Interviewer: Which surface does this nanobody cover?

Designer: A largely helical face of Escherichia coli small ribosomal subunit protein uS15. Every structure and outcome here is predicted, and none is measured.

Interviewer: The target sequence is: MSLSTEATAKIVSEFGRDANDTGSTEVQVALLTAQINHLQGHFAEHKKDHHSRRGLLRMVSQRRKLLDYLKRKDVARYTQLIERLGLRR

The starting binder is: EVQLVESGGGLVQPGRSLTLSCAASGFTSLFANDGWYRQAPGKQRELVAAIDFGGTYYADSVKGRFTISRDNAKNSIYLQMNSLRPEDTALYYCARHQVGLDGGRDDYWGQGTQVTVSS

Predicted structure:
Amino acid sequence: MSLSTEATAKIVSEFGRDANDTGSTEVQVALLTAQINHLQGHFAEHKKDHHSRRGLLRMVSQRRKLLDYLKRKDVARYTQLIERLGLRR
Amino acid sequence: EVQLVESGGGLVQPGRSLTLSCAASGFTSLFANDGWYRQAPGKQRELVAAIDFGGTYYADSVKGRFTISRDNAKNSIYLQMNSLRPEDTALYYCARHQVGLDGGRDDYWGQGTQVTVSS
């Protein structure tokens, strides 16, 4: 599932940073988070089936890989991102 | 911890309008899936409206009359209810969904605010 052009642009604007490579990681995580939450949202009208659940789990795994990478590279950025996205607790 | 507090309920006459507010506190989550539910006496709780980063949803019974909106800066969710009818009488709940790091679902609920539509 893809987000609208407007939603994507807003995420890039809010999570992008000056350094292209580092901003790319935060942006990718934010995009995955938006997609993941939308798929399991209040208004999702799709039938839940094996394919929808597998897609969701794949995105969760992809996000974890990116977060693990960021944590190894820069713990402070990792911590800030987790907090901004509300992903822990 | 996320806390949700609804307000704006009350007694109104048919045809009138109300605005419900839901103040979220704790951490902000731009990507949360937020919704308004209602439960009338003797009935099951039903989804009325939902909003996330990707759009909005409305139950057929409220389309054209209710509007959900969200102010991320204030971490608040709103439900504008127009042309109210007696069958809209219910306890209205604000809810927030997120999917956590492990893929588990986090659901947060408010205490509810009563809306009564009666002559």

Designer: Numbering is sequential along each chain. All mutations are in the binder, and each candidate faces the incumbent, the best design so far.

Interviewer: Could G to D at position 54 and Y to D at 57 weaken the interaction?

Designer: Unlikely; predicted binding stays similar, so the start remains the incumbent. In CDR2, D54 gains a hydrogen bond to target S4 while position 57 leaves target F43, perhaps an even trade.

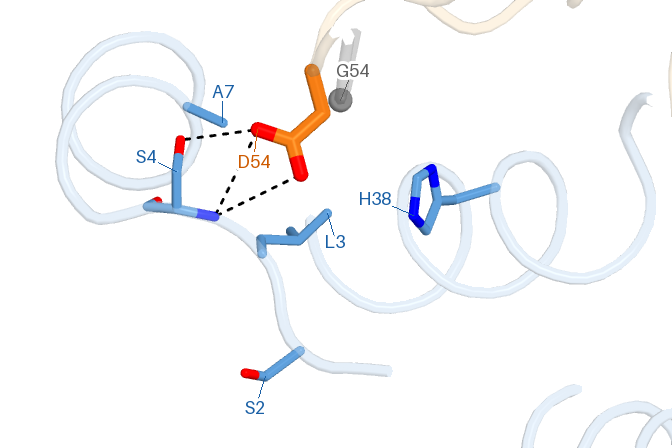
G to D at position 54, old side chain gray and new orange, with target S4 and H38 in blue. Only one of the repeated predictions is pictured each time, with dashes for its possible hydrogen bonds; some don't hold up in repeat predictions, and the text doesn't count them.

Interviewer: Is D to N at position 52 with Q to F at 98 enhancing, neutral or detrimental?

Designer: Enhancing, by prediction, and both carry forward. N52 still hydrogen-bonds to target H38. In CDR3, F98 trades a hydrogen bond to the target backbone for packing against N37, G86 and L87 there. Burying the ring may help, though neither mutation is isolated.

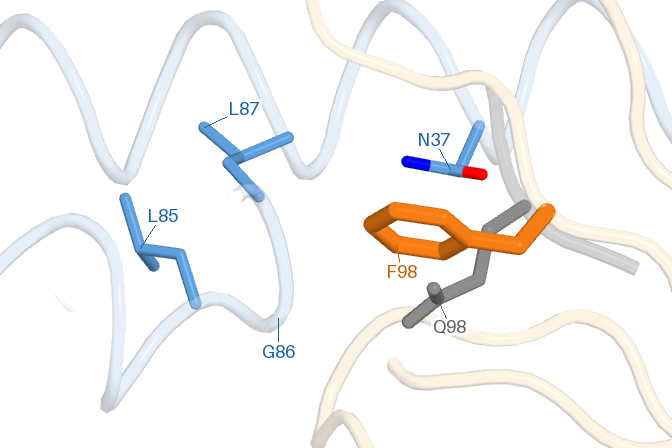
Q to F at position 98, with target N37, G86 and L87.

Interviewer: Does N to T at position 33, with R to Q at 105 and D to E at 106, tighten binding?

Designer: No, predicted binding is essentially unchanged. Q105 hydrogen-bonds to target Q40 and E106 pairs with target R89, but position 33 loses its bond to the backbone of target N37.

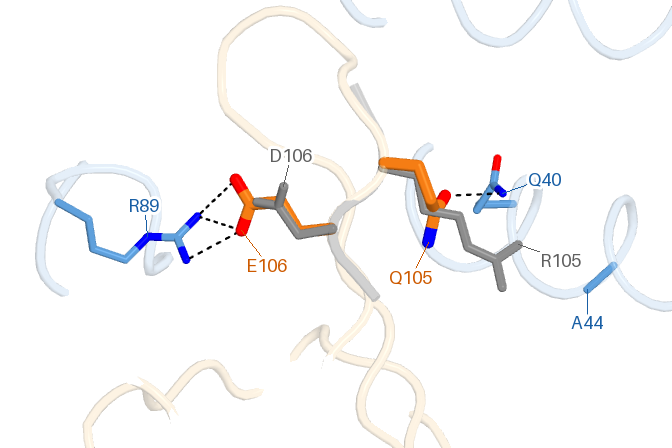
R to Q at position 105 and D to E at 106, with target Q40 and R89.

Interviewer: How do L to R at position 30 and R to P at 105 change affinity?

Designer: They probably leave it unchanged. R30 swaps hydrophobic contact with target F15 for a salt bridge to neighbouring E14. Position 105 only grazes target Q40 either way.

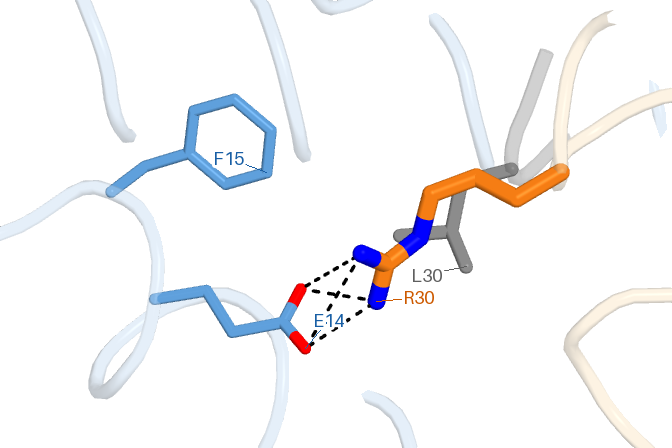
L to R at position 30, with target E14 and F15.

Interviewer: What are N to D at position 52 and H to V at 97 likely to do?

Designer: Diminish predicted binding. D52 and V97 both add packing, but binder F98 loses target N37 and L87, which may outweigh it.

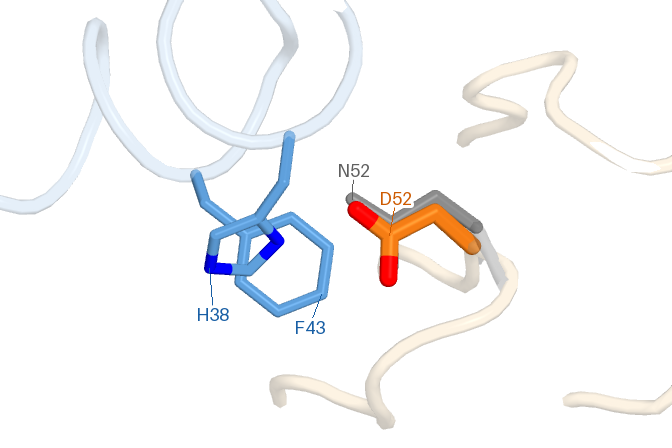
N to D at position 52, with target H38 and F43.

Interviewer: Could F to Y at position 31 and L to G at 101 weaken the interaction?

Designer: Yes, it is expected to weaken. In CDR1, Y31 keeps most ring contacts but loses target F15, while G101 gives up packing against target L87 and a backbone bond to target R63. Either an added hydroxyl or a missing side chain could suit these hydrophobic patches poorly.

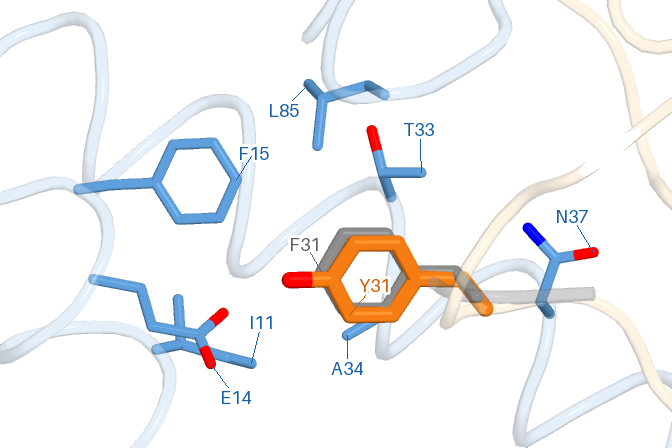
F to Y at position 31, with target I11, F15 and L85.

Interviewer: How would you classify N to D at position 52, G to K at 104 and D to E at 106?

Designer: Neutral, as modelled. D52 adds packing and E106 reaches target R89, but K104 finds no partner, and binder N33 and L101 lose hydrogen bonds.

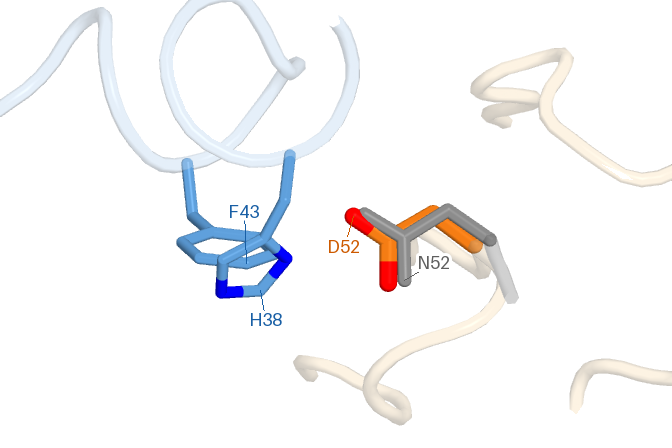
N to D at position 52, with target H38 and F43.

Interviewer: Does the candidate with S to F at position 29, L to I at 101 and D to Y at 102 bind more tightly?

Designer: No, predicted binding is weaker. F29 forfeits serine's bond to the backbone of target L85, I101 moves from target L87 to L67, and Y102 lies against target R64. The new packing apparently fails to compensate.

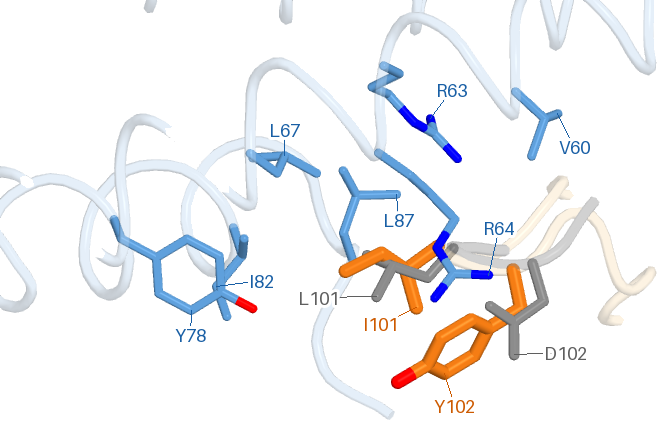
L to I at position 101 and D to Y at 102, with target R64, L67 and L87.

Interviewer: How do F to E at position 31 and F to N at 98 change affinity?

Designer: They lower predicted affinity sharply. E31 loses the whole target patch around I11, F15 and L85, plausibly because charge is costly to bury there. N98 replaces ring packing with hydrogen bonds.

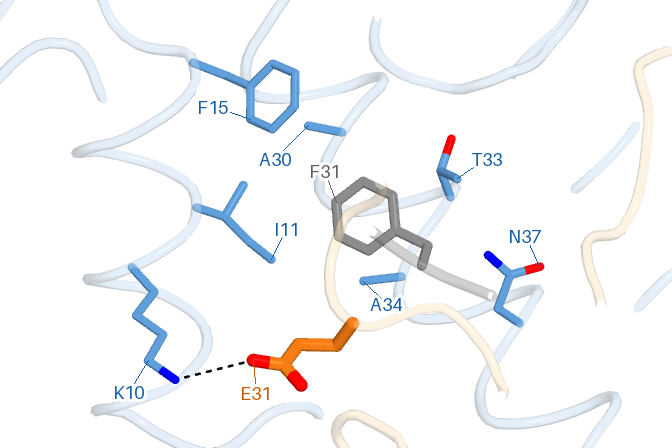
F to E at position 31, with target I11, F15 and A34.

Interviewer: What should N to D at position 52, Y to D at 57 and F to R at 98 do?

Designer: Diminish binding, in the predictions. Both aspartates touch the target, but R98 offers only a bond to the backbone of target G86. Losing the ring is a plausible cause.

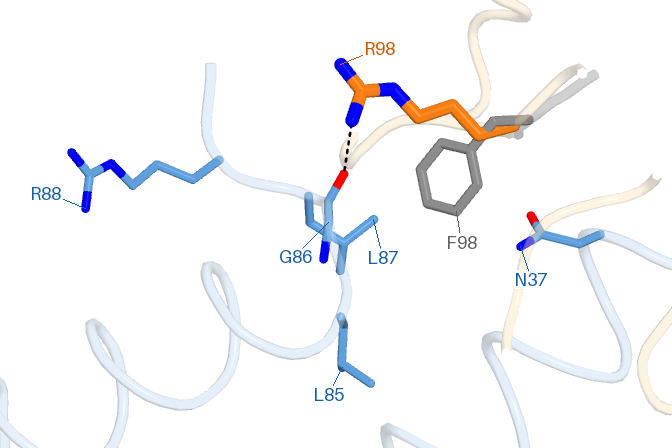
F to R at position 98, with target N37, G86 and L87.

Interviewer: Could A to K at position 50 and F to M at 53 weaken the interaction?

Designer: Unlikely; it is expected to stay similar. K50 gains a salt bridge to target E45, while M53, still hydrophobic, keeps target A7 and I11 but loses K10.

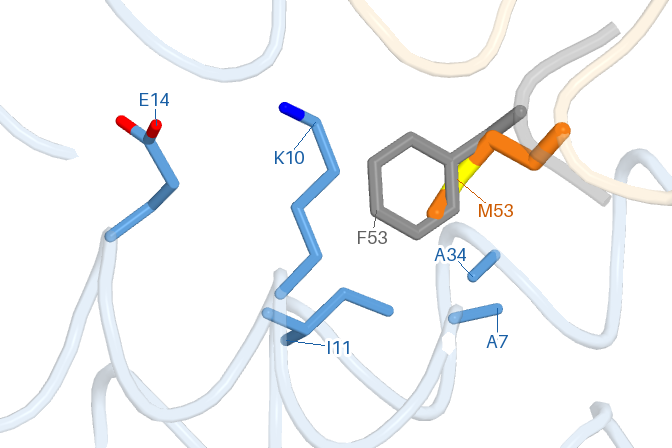
F to M at position 53, with target A7, K10 and I11.

Interviewer: How would you classify R to Q at position 105 with D to E at 106?

Designer: Enhancing, by prediction, giving a new incumbent. Q105 packs against target Q40 and hydrogen-bonds to it, while E106 has no stable partner. The earlier neutral candidate with this pair differs only by T33, suggesting that replacing binder N33 cancels the gain.

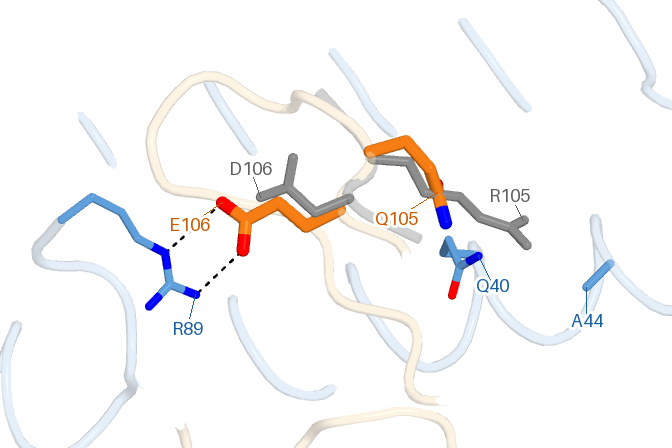
R to Q at position 105 and D to E at 106, with target Q40 and R89.

Interviewer: Does N to I at position 33 with Y to D at 57 tighten binding?

Designer: No, modelled binding is weaker. Isoleucine's side chain cannot make asparagine's hydrogen bonds to target N37 and Q40. Position 57 also shifts from target E45 to F43, so the cause may be shared.

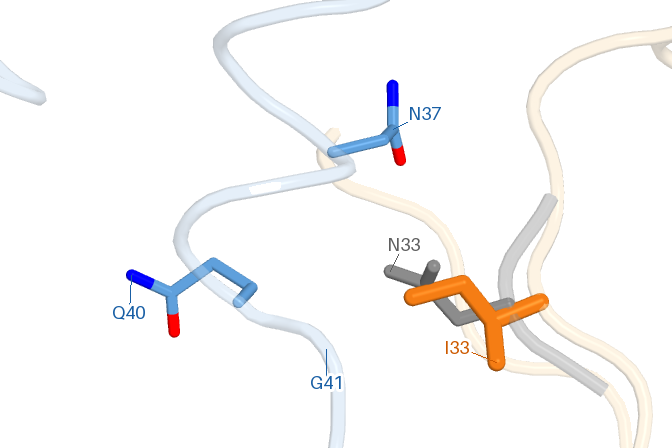
N to I at position 33, with target N37 and Q40.

Interviewer: How do L to E at position 30, N to P at 33 and H to S at 97 change affinity?

Designer: Predicted affinity falls steeply. The binder shifts on the target, E30 approaches target E14, probably repelling it, and P33 loses asparagine's hydrogen bonds. S97 rests against target H42.

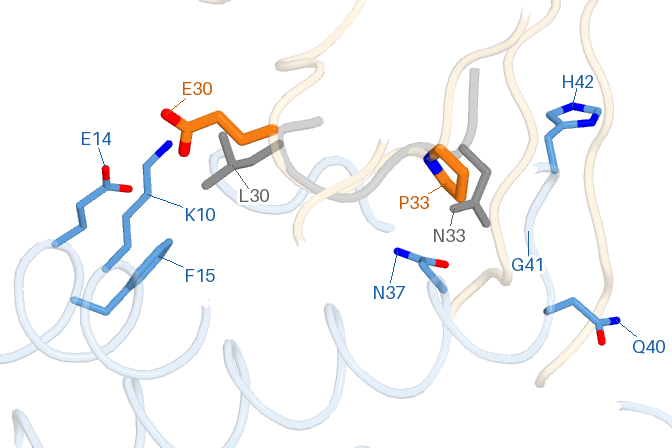
N to P at position 33 and L to E at 30, with target E14, N37 and Q40.

Interviewer: What are N to P at position 33, N to D at 52 and G to N at 54 likely to do?

Designer: Greatly diminish predicted binding. D52 bonds to target H38 and N54 to target S4, yet P33 again lacks hydrogen bonds. Proline may also strain the loop.

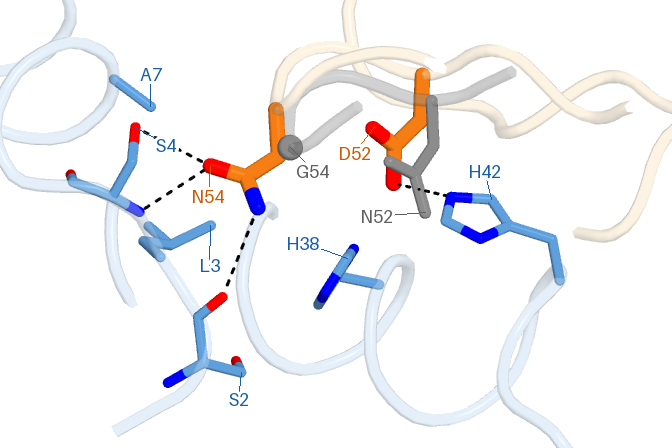
G to N at position 54 and N to D at 52, with target S4 and H38.

Interviewer: Could N to Q at position 33 and E to G at 106 weaken the interaction?

Designer: Yes, a large loss is predicted. The longer Q33 keeps the bond to target N37 but loses that to target Q40. Position 106 has no lasting contact either way, so contacts hardly explain the size.

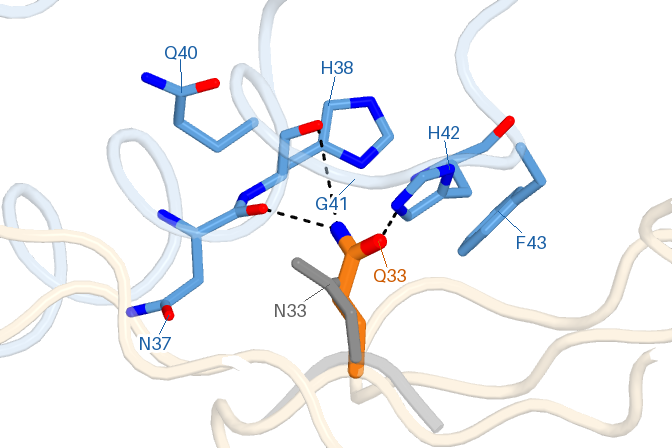
N to Q at position 33, with target N37, Q40 and G41.

Interviewer: How would you classify L to R at position 30, N to D at 52 and D to S at 107?

Designer: Enhancing, as computed, and all three carry forward. R30 forms a salt bridge with target E14, D52 hydrogen-bonds to target H38, and S107 to target Q40. The first two also appear in neutral candidates, but nothing isolates S107.

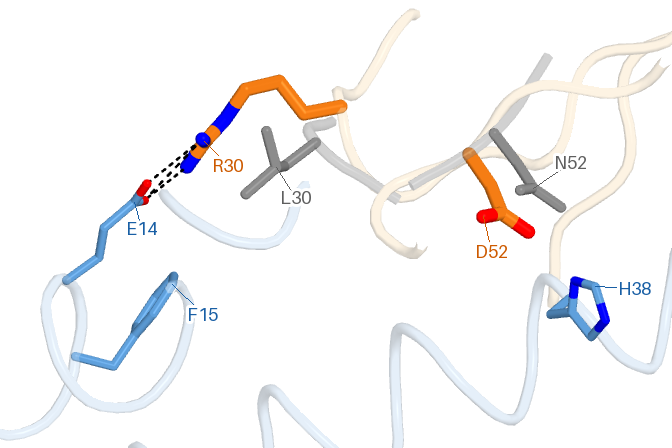
L to R at position 30 and N to D at 52, with target E14 and H38.

Interviewer: Does D to S at position 52 with E to Q at 106 tighten binding?

Designer: No, predicted binding is weaker. The shorter S52 loses target H38, and uncharged Q106 loses the salt bridge this incumbent makes with target R89.

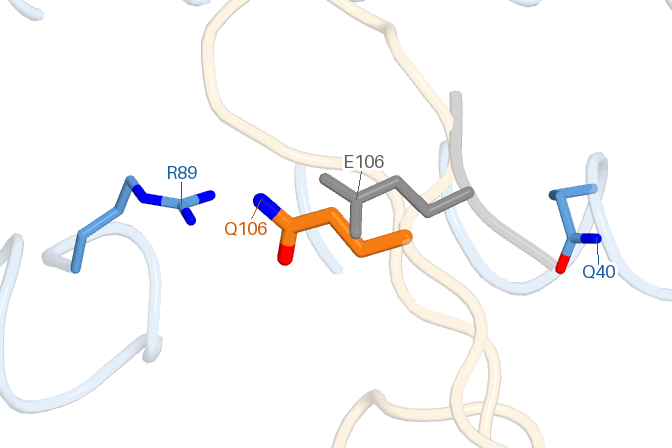
E to Q at position 106, with target Q40 and R89.

Interviewer: How do F to V at position 31 and F to S at 98 change affinity?

Designer: They lower predicted affinity greatly. V31 loses target F15, T33 and A34, and S98 loses target R89. Smaller side chains probably cannot fill the rings' space. Binder Q105 also releases target R53 and L56.

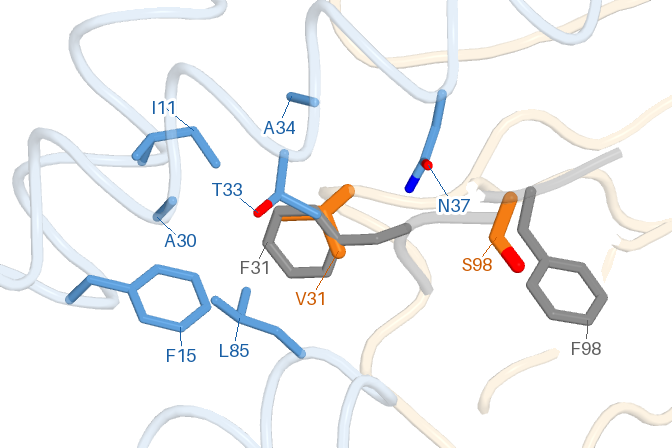
F to V at position 31 and F to S at 98, with target F15, T33 and A34.

Interviewer: Which candidate is best overall?

Designer: The one that adds R30, F98, Q105, E106 and S107 to the start, with position 52 back at D. It is predicted to bind far better than the start, with a confidently modelled interface.

Its sequence is: EVQLVESGGGLVQPGRSLTLSCAASGFTSRFANDGWYRQAPGKQRELVAAIDFGGTYYADSVKGRFTISRDNAKNSIYLQMNSLRPEDTALYYCARHFVGLDGGQESYWGQGTQVTVSS

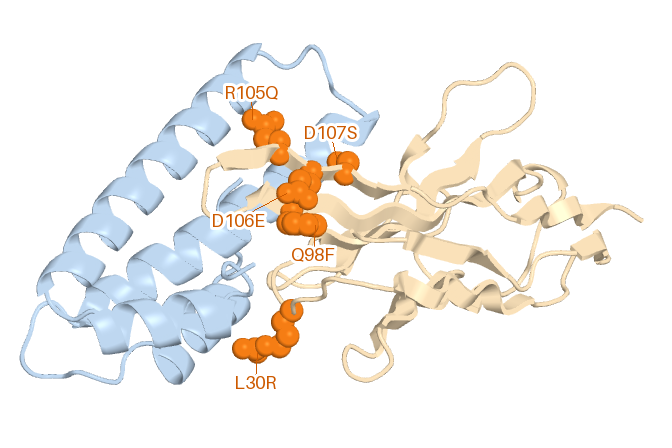
The final complex, target pale blue and binder pale orange, with side chains that differ from the start as orange spheres.

Interviewer: What does this target want from a binder?

Designer: The predictions favor phenylalanine at binder position 31, against target F15, A34 and L85, and at 98, near the target's C terminus, with leucine at 101 against target I82 and L87. They favor asparagine at 33, and polar Q105 and S107 beside target Q40. Binder R30, D52 and E106 complement target E14, H38 and R89 respectively.

Since the mutations come in groups, most individual preferences are inferences. The predictions argue against replacing either phenylalanine with a small or charged residue, stripping the side chain from 101, placing an acid near target E14, or substituting binder N33, even with glutamine.